Designing a minibinder against a DUF5606 protein

A tryptophan on one of the target's helices marks this site, forming a pocket with nearby isoleucines beside an acidic patch. The target is a DUF5606 domain-containing protein from a Flavobacteriales bacterium, and the binder is a helical design of 64 residues.

Target sequence: MNLEGIIAITGKAGLFKVISQGNNAVIVESLTDKKRMPITARYQANTLEEIGIYTLEDTTPLSEIFDTISKKENAKQSIDHKVSKEELINYFEEILPNYDEERVYISDIKKVIQWYNALQTAGLIELPKAEKKTPKKKETTEKV

Starting binder: NNPPFDGEEEALVERMLEEYLRRRREGAEPKRTQKQIVREAGVSPWRAGAYLYRLMVRAAEAEQ

The two are predicted to dock like this:
């Protein structure tokens, strides 16, 4: 999964894509409403392409985690991030069984799920093997 | 899960920016160099995205 230019801005819903890095501003576009805005050092934000999740042996890139969620959910929405802590932990253990529970917090798990769902809504999650039933036929209306 | 940067983190961002500008004067490509510098600093993987963001916006300001 390609996360290039995808950012999360603290205090703003949804995800954004960097469109340009201008002389005095970075310009982003909301994945939700396609509106553009400048961002500056006043904002707190995170670039998803550089995020990794601690495991007991190594670090797993967020893009790989999203691929795993997509395979599990058949590229559809994941669970609601507002479900119970126990549900979130059980879900994430299925996604990344060796994650480092001492370094990965519940708030991190919630964010991963929220970000996946936002990317899915924006049409950026790849479908696993697309199995299309029979080719589309032109519909012919026959009256009896 | 994305707290404000403290003084040590801001000092590291300043060093990243100084190194970025140095490499830019030598002709380095902006986006690739930003990612390289953040990765070379060895910051936590969960925080690396926040550092890249800070460097990106600070670089844009510095190059106005």
């Amino acid at each position: 999964m390609n996360l290039e230019g995808i950012i999360a801005i603290t205090g703003k819903a949804g995800l954004f894509k960097v469109i340009s890095q201008g002389n005095n501003a970075v310009i982003v576009e909301s994945l939700t409403d396609k509106k553009r805005m400048p961002i500056t050092a006043r904002y707190q934000a995170n670039t998803l392409e550089e995020i990794g999740i601690y495991t007991l042996e190594d670090t797993t890139p967020l893009s790989e985690i999203f691929d795993t969620i997509s395979k599990k959910e058949n590229a559809k929405q994941s669970i609601d991030h507002k479900v119970s802590k126990e549900e979130l932990i059980n879900y994430f253990e299925e996604i990344l069984p060796n994650y480092d529970e001492e370094r990965v917090y519940i708030s991190d798990i919630k964010k991963v799920i929220q970000w996946y769902n936002a990317l899915q809504t924006a049409g950026l999650i790849e479908l696993p093997k697309a199995e299309k039933k029979t080719p589309k036929k032109k519909e012919t209306t026959e009256k009896v | 899960n994305n707290p404000p940067f403290d003084g040590e983190e801001e000092a590291l961002v300043e060093r990243m920016l100084e190194e970025y500008l140095r490499r830019r004067r030598e002709g380095a490509e902006p986006k690739r160099t930003q990612k390289q510098i953040v990765r070379e600093a060895g910051v936590s993987p969960w925080r690396a995205g926040a550092y890249l963001y800070r460097l990106m916006v600070r670089a844009a300001e510095a190059e106005q």

At the start, the binder's third helix lays W46 against the target's W115, I51 and I53, while K35 and R39 on its second helix pair with the target's E49 and E50. All structures and binding outcomes here are computational estimates, and none has been measured. Each step makes replacements in the parent sequence, the best binder so far, and is judged against it.

1. What do N2D, in the opening loop, and A50S, in the third helix, do together? The predicted effect is negative, and the parent sequence stays. Originally, binder N2 hydrogen-bonds to target T10 and Q44, and binder A50 has a backbone hydrogen bond with target N46. The variant cannot be placed reliably, so the cause is unclear.

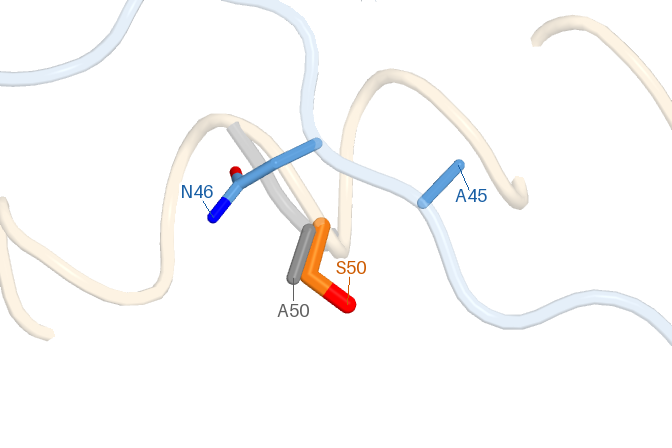
A50S is shown with the old side chain in gray, the new one in orange, and target A45 and N46 in blue. Throughout, dashed lines are the polar contacts of just the one model drawn; the discussion ignores those that don't recur across predictions.

2. How does N2D fare alongside E8A in the first helix, A28E in a loop and Y53F in the third helix? By the model, this design is less likely to bind, and it is dropped. Binder D2 loses its hold on target T10 and Q44. Lacking a hydroxyl, binder F53 gives up the bond to target T40 and also leaves Y43, though it still rests on I39 and A45. Binder positions 8 and 28 make no lasting contact, so the lost bonds are a plausible cause.

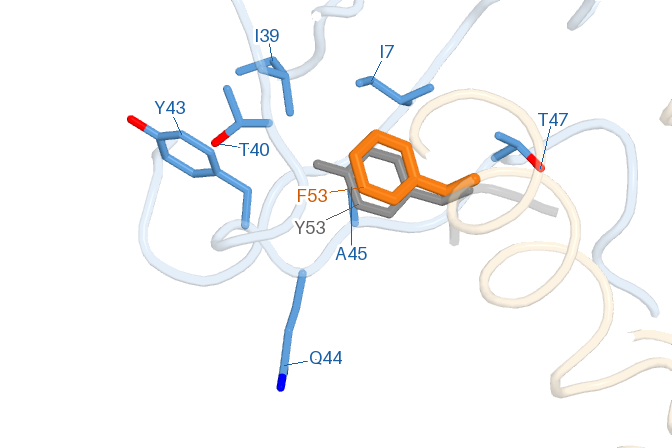
Y53F is shown among target residues including I39, T40, Y43 and A45.

3. What if A50S is paired with Q34M in the second helix? Binding is predicted to be less likely, so neither is kept. Binder Q34 only grazes target Q21 beforehand, and binder A50 bonds to target N46. The variant has no dependable arrangement on the target from which to read a cause.

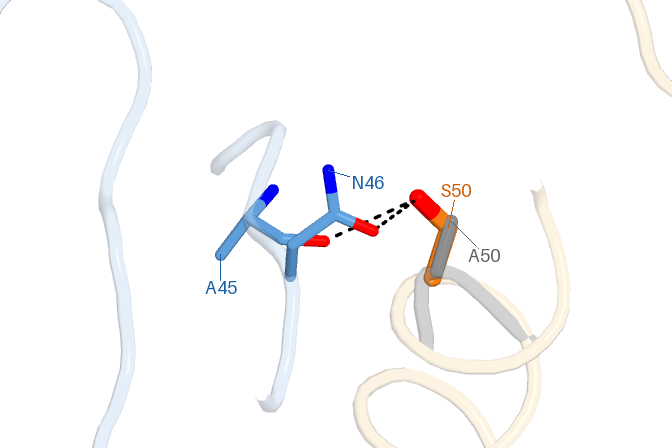
A50S appears beside target A45 and N46.

4. What does A48T do alone in the third helix? Its predicted effect is negative, and alanine stays. Both side chains lie against target E50, so the contacts do not explain the result. Threonine's branched side chain generally suits helices less well, which may contribute.

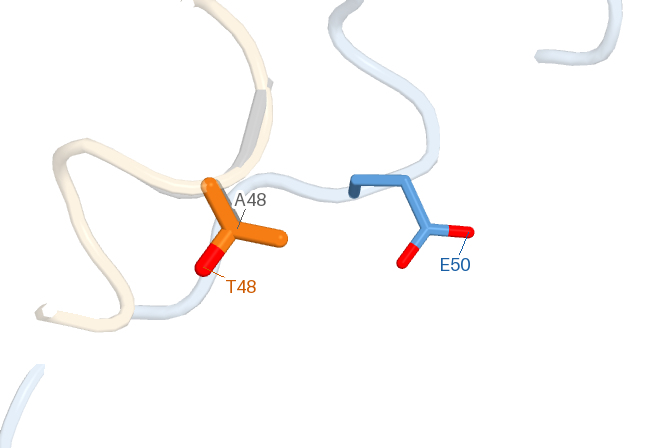
A48T is shown next to target E50.

5. What comes of combining N2D, A50S and Y53F with K31Y in the second helix? The design is more likely to bind, by the model, and becomes the parent sequence. Binder Y31 trades lysine's salt bridge with target E4 for packing against it, and hydrogen-bonds to target E49 and the G5 backbone. Binder F53 leaves target T40 and Y43 but reaches the nonpolar I7. Binder D2 keeps target Q44 while losing T10, and binder S50 keeps target N46. Elsewhere, binder Q34, A60 and E61 pick up target Q21, A25 and N24. K31Y is the only replacement not tried earlier, but the benefit may depend on the combination.

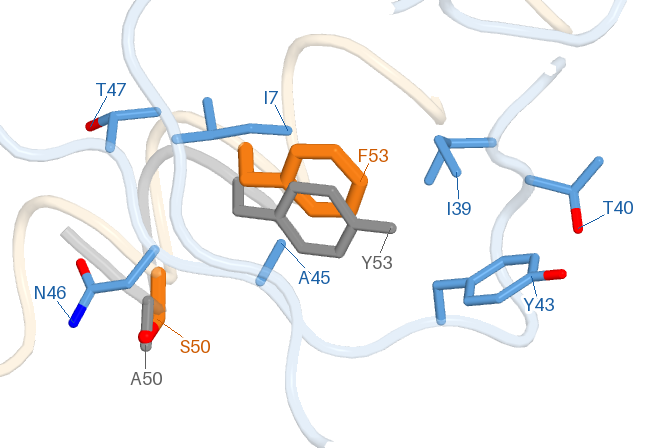
Y53F and A50S are shown with target residues including I7, I39, A45 and N46.

6. How do P45Q, just before the third helix, and L52R, within it, affect the design? The predicted effect is strongly negative, and both are discarded. Binder P45 had rested on target Y54 and T59, and binder L52 on target T47 and E50; now no reliable pose emerges. A long, charged arginine may fit poorly in leucine's space, though neither replacement is tested alone.

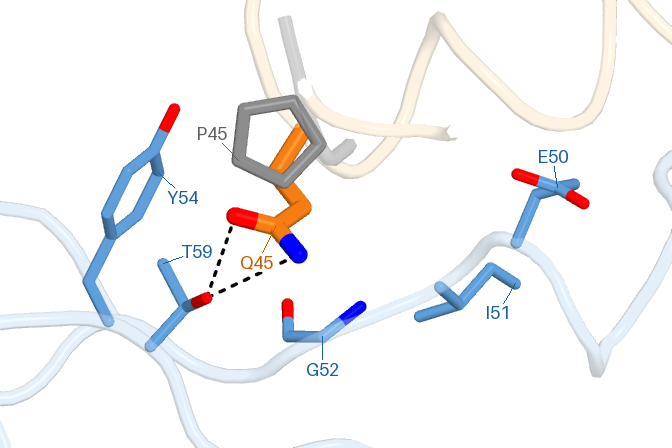
P45Q is shown near target G52, Y54 and T59.

7. What about Q34F in the second helix? The model makes binding less likely, so glutamine stays. Phenylalanine cannot keep the hydrogen bond to target Q21 and only brushes it. Despite gains elsewhere, binder M56 loses target Q21 and binder A60 loses target G22 and N24, suggesting that the ring unsettles this edge of the site.

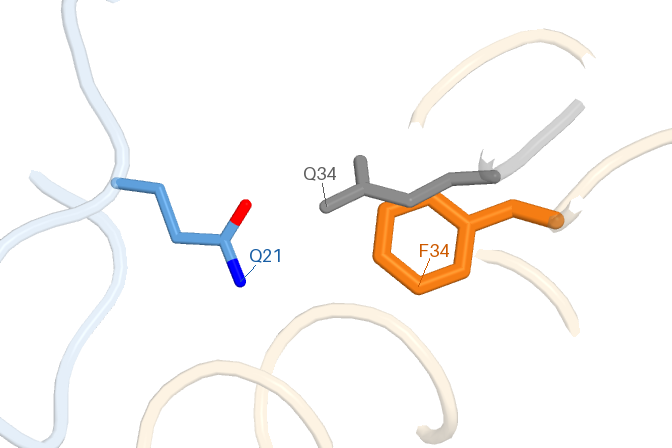
Q34F appears beside target Q21.

8. Does lengthening the opening loop's acid with D2E matter? The prediction is essentially unchanged, and the parent sequence stands. Binder E2 keeps the backbone bond with target Q44 and adds a hydrogen bond to N46, while binder E61 leaves target N24. The gain and loss may offset each other.

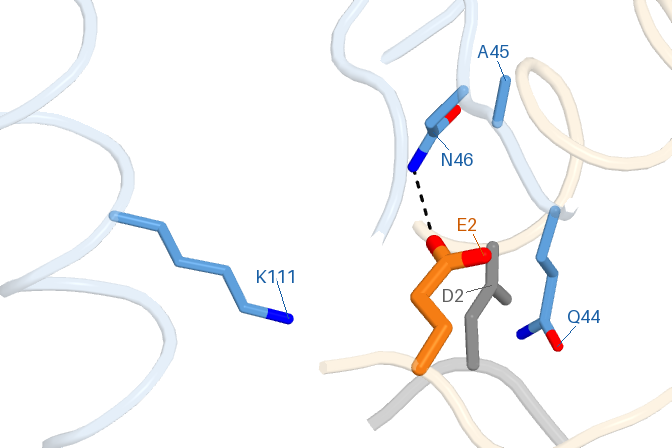
D2E is shown with target Q44, A45, N46 and K111.

9. What follows from D2P in the loop with F53D in the third helix? This design is far less likely to bind, by the model, and is set aside. In the parent sequence, binder D2 bonds to target Q44 and binder F53 covers target I7, I39 and A45. The variant finds no convincing placement. Burying a charge on that hydrophobic patch is probably costly, although proline may also contribute.

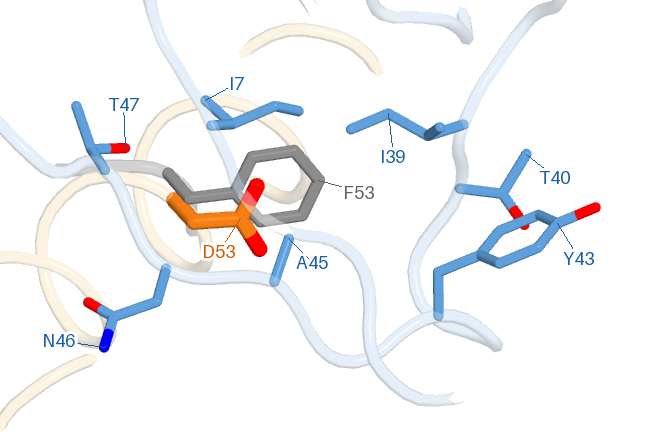
F53D is shown among target residues including I7, I39 and A45.

10. How does the third helix respond to G49P? The predicted effect is negative, so glycine remains. Proline keeps the backbone-to-backbone bond with target T47 and adds packing against target N46, T47, E50 and I51. However, binder P45 leaves target Y54 and T59, and binder W46 leaves target I51. Extra bulk at this close approach seems to displace its neighbors.

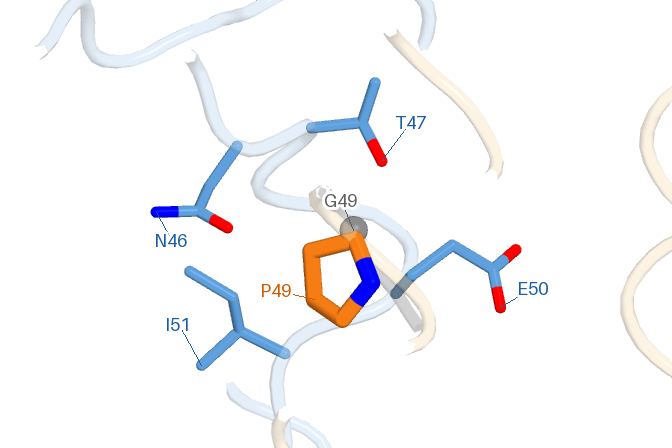
G49P is shown with target N46, T47, E50 and I51.

11. What happens when R54D, M56Q, V57R and A60M alter the third helix's later turns? Predicted binding becomes much less likely, and none is kept. Beforehand, binder R54 bonds to the target's A41 backbone, while binder M56, V57 and A60 cover a surface including target V18, Q21, T40 and A25. The variant cannot be confidently positioned. Added charge and bulk may spoil that fit, but no single replacement can be blamed.

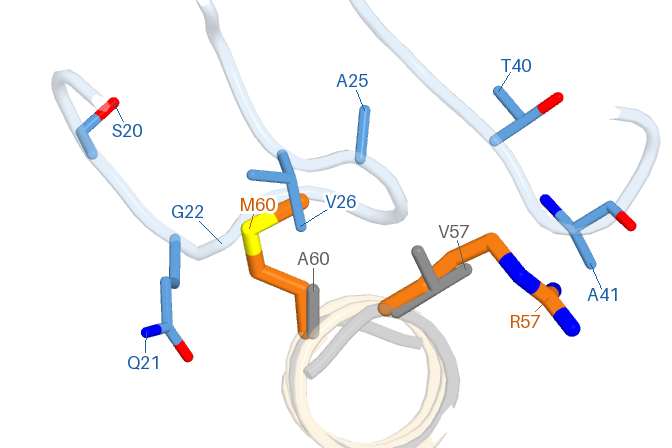
A60M and V57R, laid onto the earlier design's pose, are shown near target G22, A25, T40 and A41.

12. What do P3E in the opening loop and I37A in the second helix bring? Their predicted effect is positive, and both enter the parent sequence. Where proline only skimmed target Q44, binder E3 forms a backbone hydrogen bond. Binder N1 and D2 now engage target K111, the latter through a salt bridge, and D2 also meets target T10. Binder position 37 has no steady contact either way. A freer loop may explain the gain, though I37A could act indirectly.

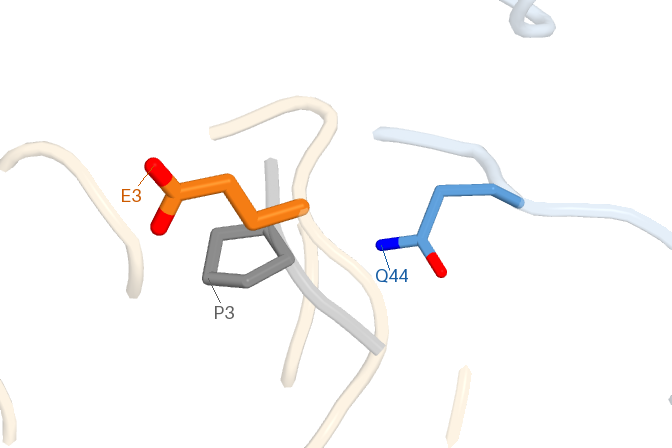
P3E appears beside target Q44.

13. How do F53Y and E61L fare in the third helix? By the model, the pair is much less likely to bind, and it is rejected. Binder Y53 regains target Y43 and the T40 backbone but leaves target I7, V26 and T47. Binder L61 touches target N24 as glutamate did, while binder D2, W46 and R54 lose contacts. The hydroxyl may draw the ring away from the hydrophobic patch, although its effect is not isolated.

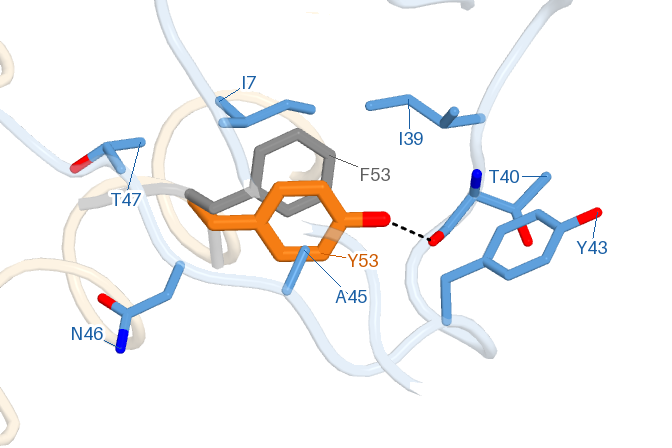
F53Y is shown with target residues including I7, I39, T40 and Y43.

14. What is the result of F5Y in the opening loop with M56L in the third helix? The predicted effect is sharply negative, leaving the parent sequence in place. Binder position 5 loses its faint touch on target Q44. Methionine had packed against target Q21, whereas leucine only grazes it and target V18, V26 and T47, perhaps for lack of reach. Binder N1 and D2 also lose bonds to target K111 and T10, so either replacement could matter.

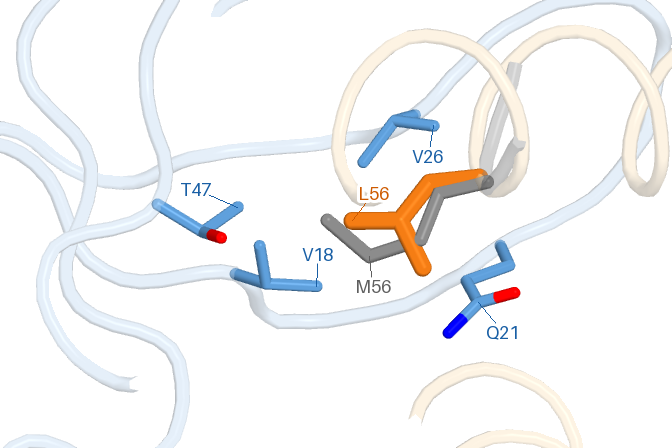
M56L is shown with target V18, Q21, V26 and T47.

15. What does P45G do just before the third helix? It makes binding more likely, by the model, and joins the parent sequence. Glycine gives up packing against target G52, Y54 and T59 but keeps the backbone bond to G52. Binder N1 shifts from target K111 to D108, and binder D2 leaves target T10. These contacts do not readily explain the gain; glycine's flexibility may let the backbone settle more comfortably.

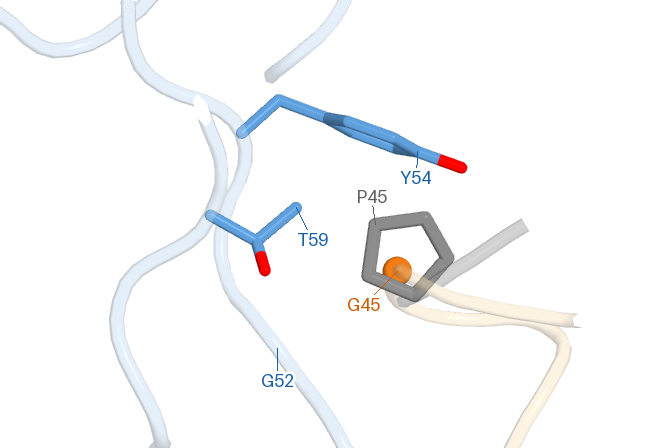
P45G is shown with target G52, Y54 and T59.

16. What if D2N, S50A and F53Y restore starting residues while Y31E changes the second helix? The predicted effect is negative, and nothing carries forward. Neutral binder N2 loses the salt bridge to target K111. Binder E31 exchanges target E49 for Q21 and sits near target E4, where like charges probably repel. Binder A50 still bonds to target N46, and binder Y53 again leaves target I7 for T40 and Y43. Several of these shifts could contribute.

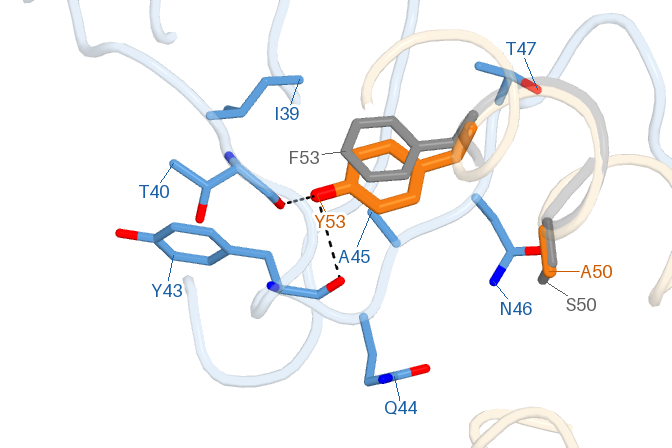
F53Y and S50A are shown with target residues including I39, T40, Y43 and N46.

17. How does V57A affect the third helix's fit? The predicted effect is about neutral, and valine is retained. Alanine still rests on target T40 and A41, and binder N1 gains target Y105. A small nonpolar side chain appears sufficient here.

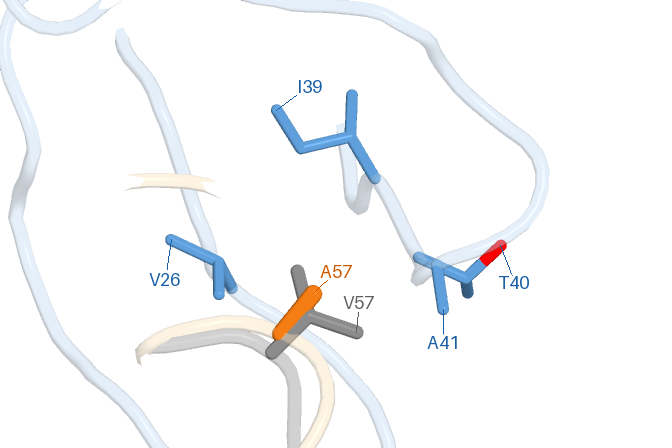
V57A is shown with target V26, I39, T40 and A41.

The best design overall comes from step 15 and carries N2D, P3E, K31Y, I37A, P45G, A50S and Y53F. By the model, it is far more likely to bind than the starting binder, and its interface is predicted with confidence.

Final binder: NDEPFDGEEEALVERMLEEYLRRRREGAEPYRTQKQAVREAGVSGWRAGSYLFRLMVRAAEAEQ

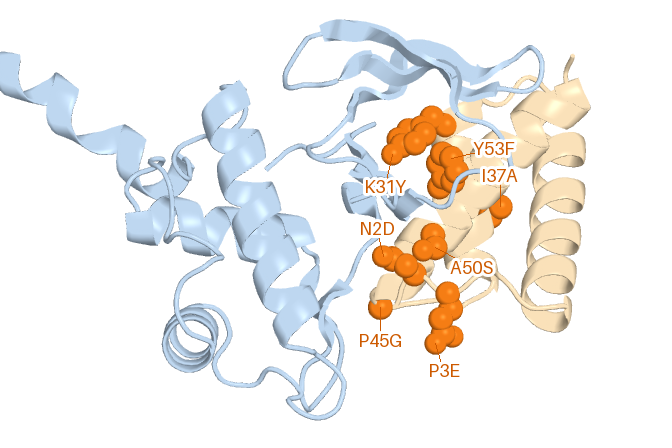
The final complex shows the target in pale blue and the binder in pale orange, with side chains that differ from the start as orange spheres.

The predictions favor an interface carried by the binder's third helix. Binder W46, never varied, fills the pocket around target W115, and binder F53 covers target I7, I39 and A45, though phenylalanine is only tested alongside other replacements. Nonpolar binder L52, M56 and A60 extend this face, with valine or alanine at 57. Single replacements favor small residues where the chains come close: glycine over proline at binder positions 45 and 49, and alanine over threonine at 48.

Around that core, the favored design sets binder K35 and R39 against target E49 and E50, binder Y31 against target E4 and E49, and a hydrogen-bonding binder Q34 against target Q21. An acid at binder position 2 complements target K111. The predictions argue against an aromatic ring at binder position 34 and, less certainly because the replacements come in groups, against an acid at 31, leucine at 56, or charges along the third helix's nonpolar face.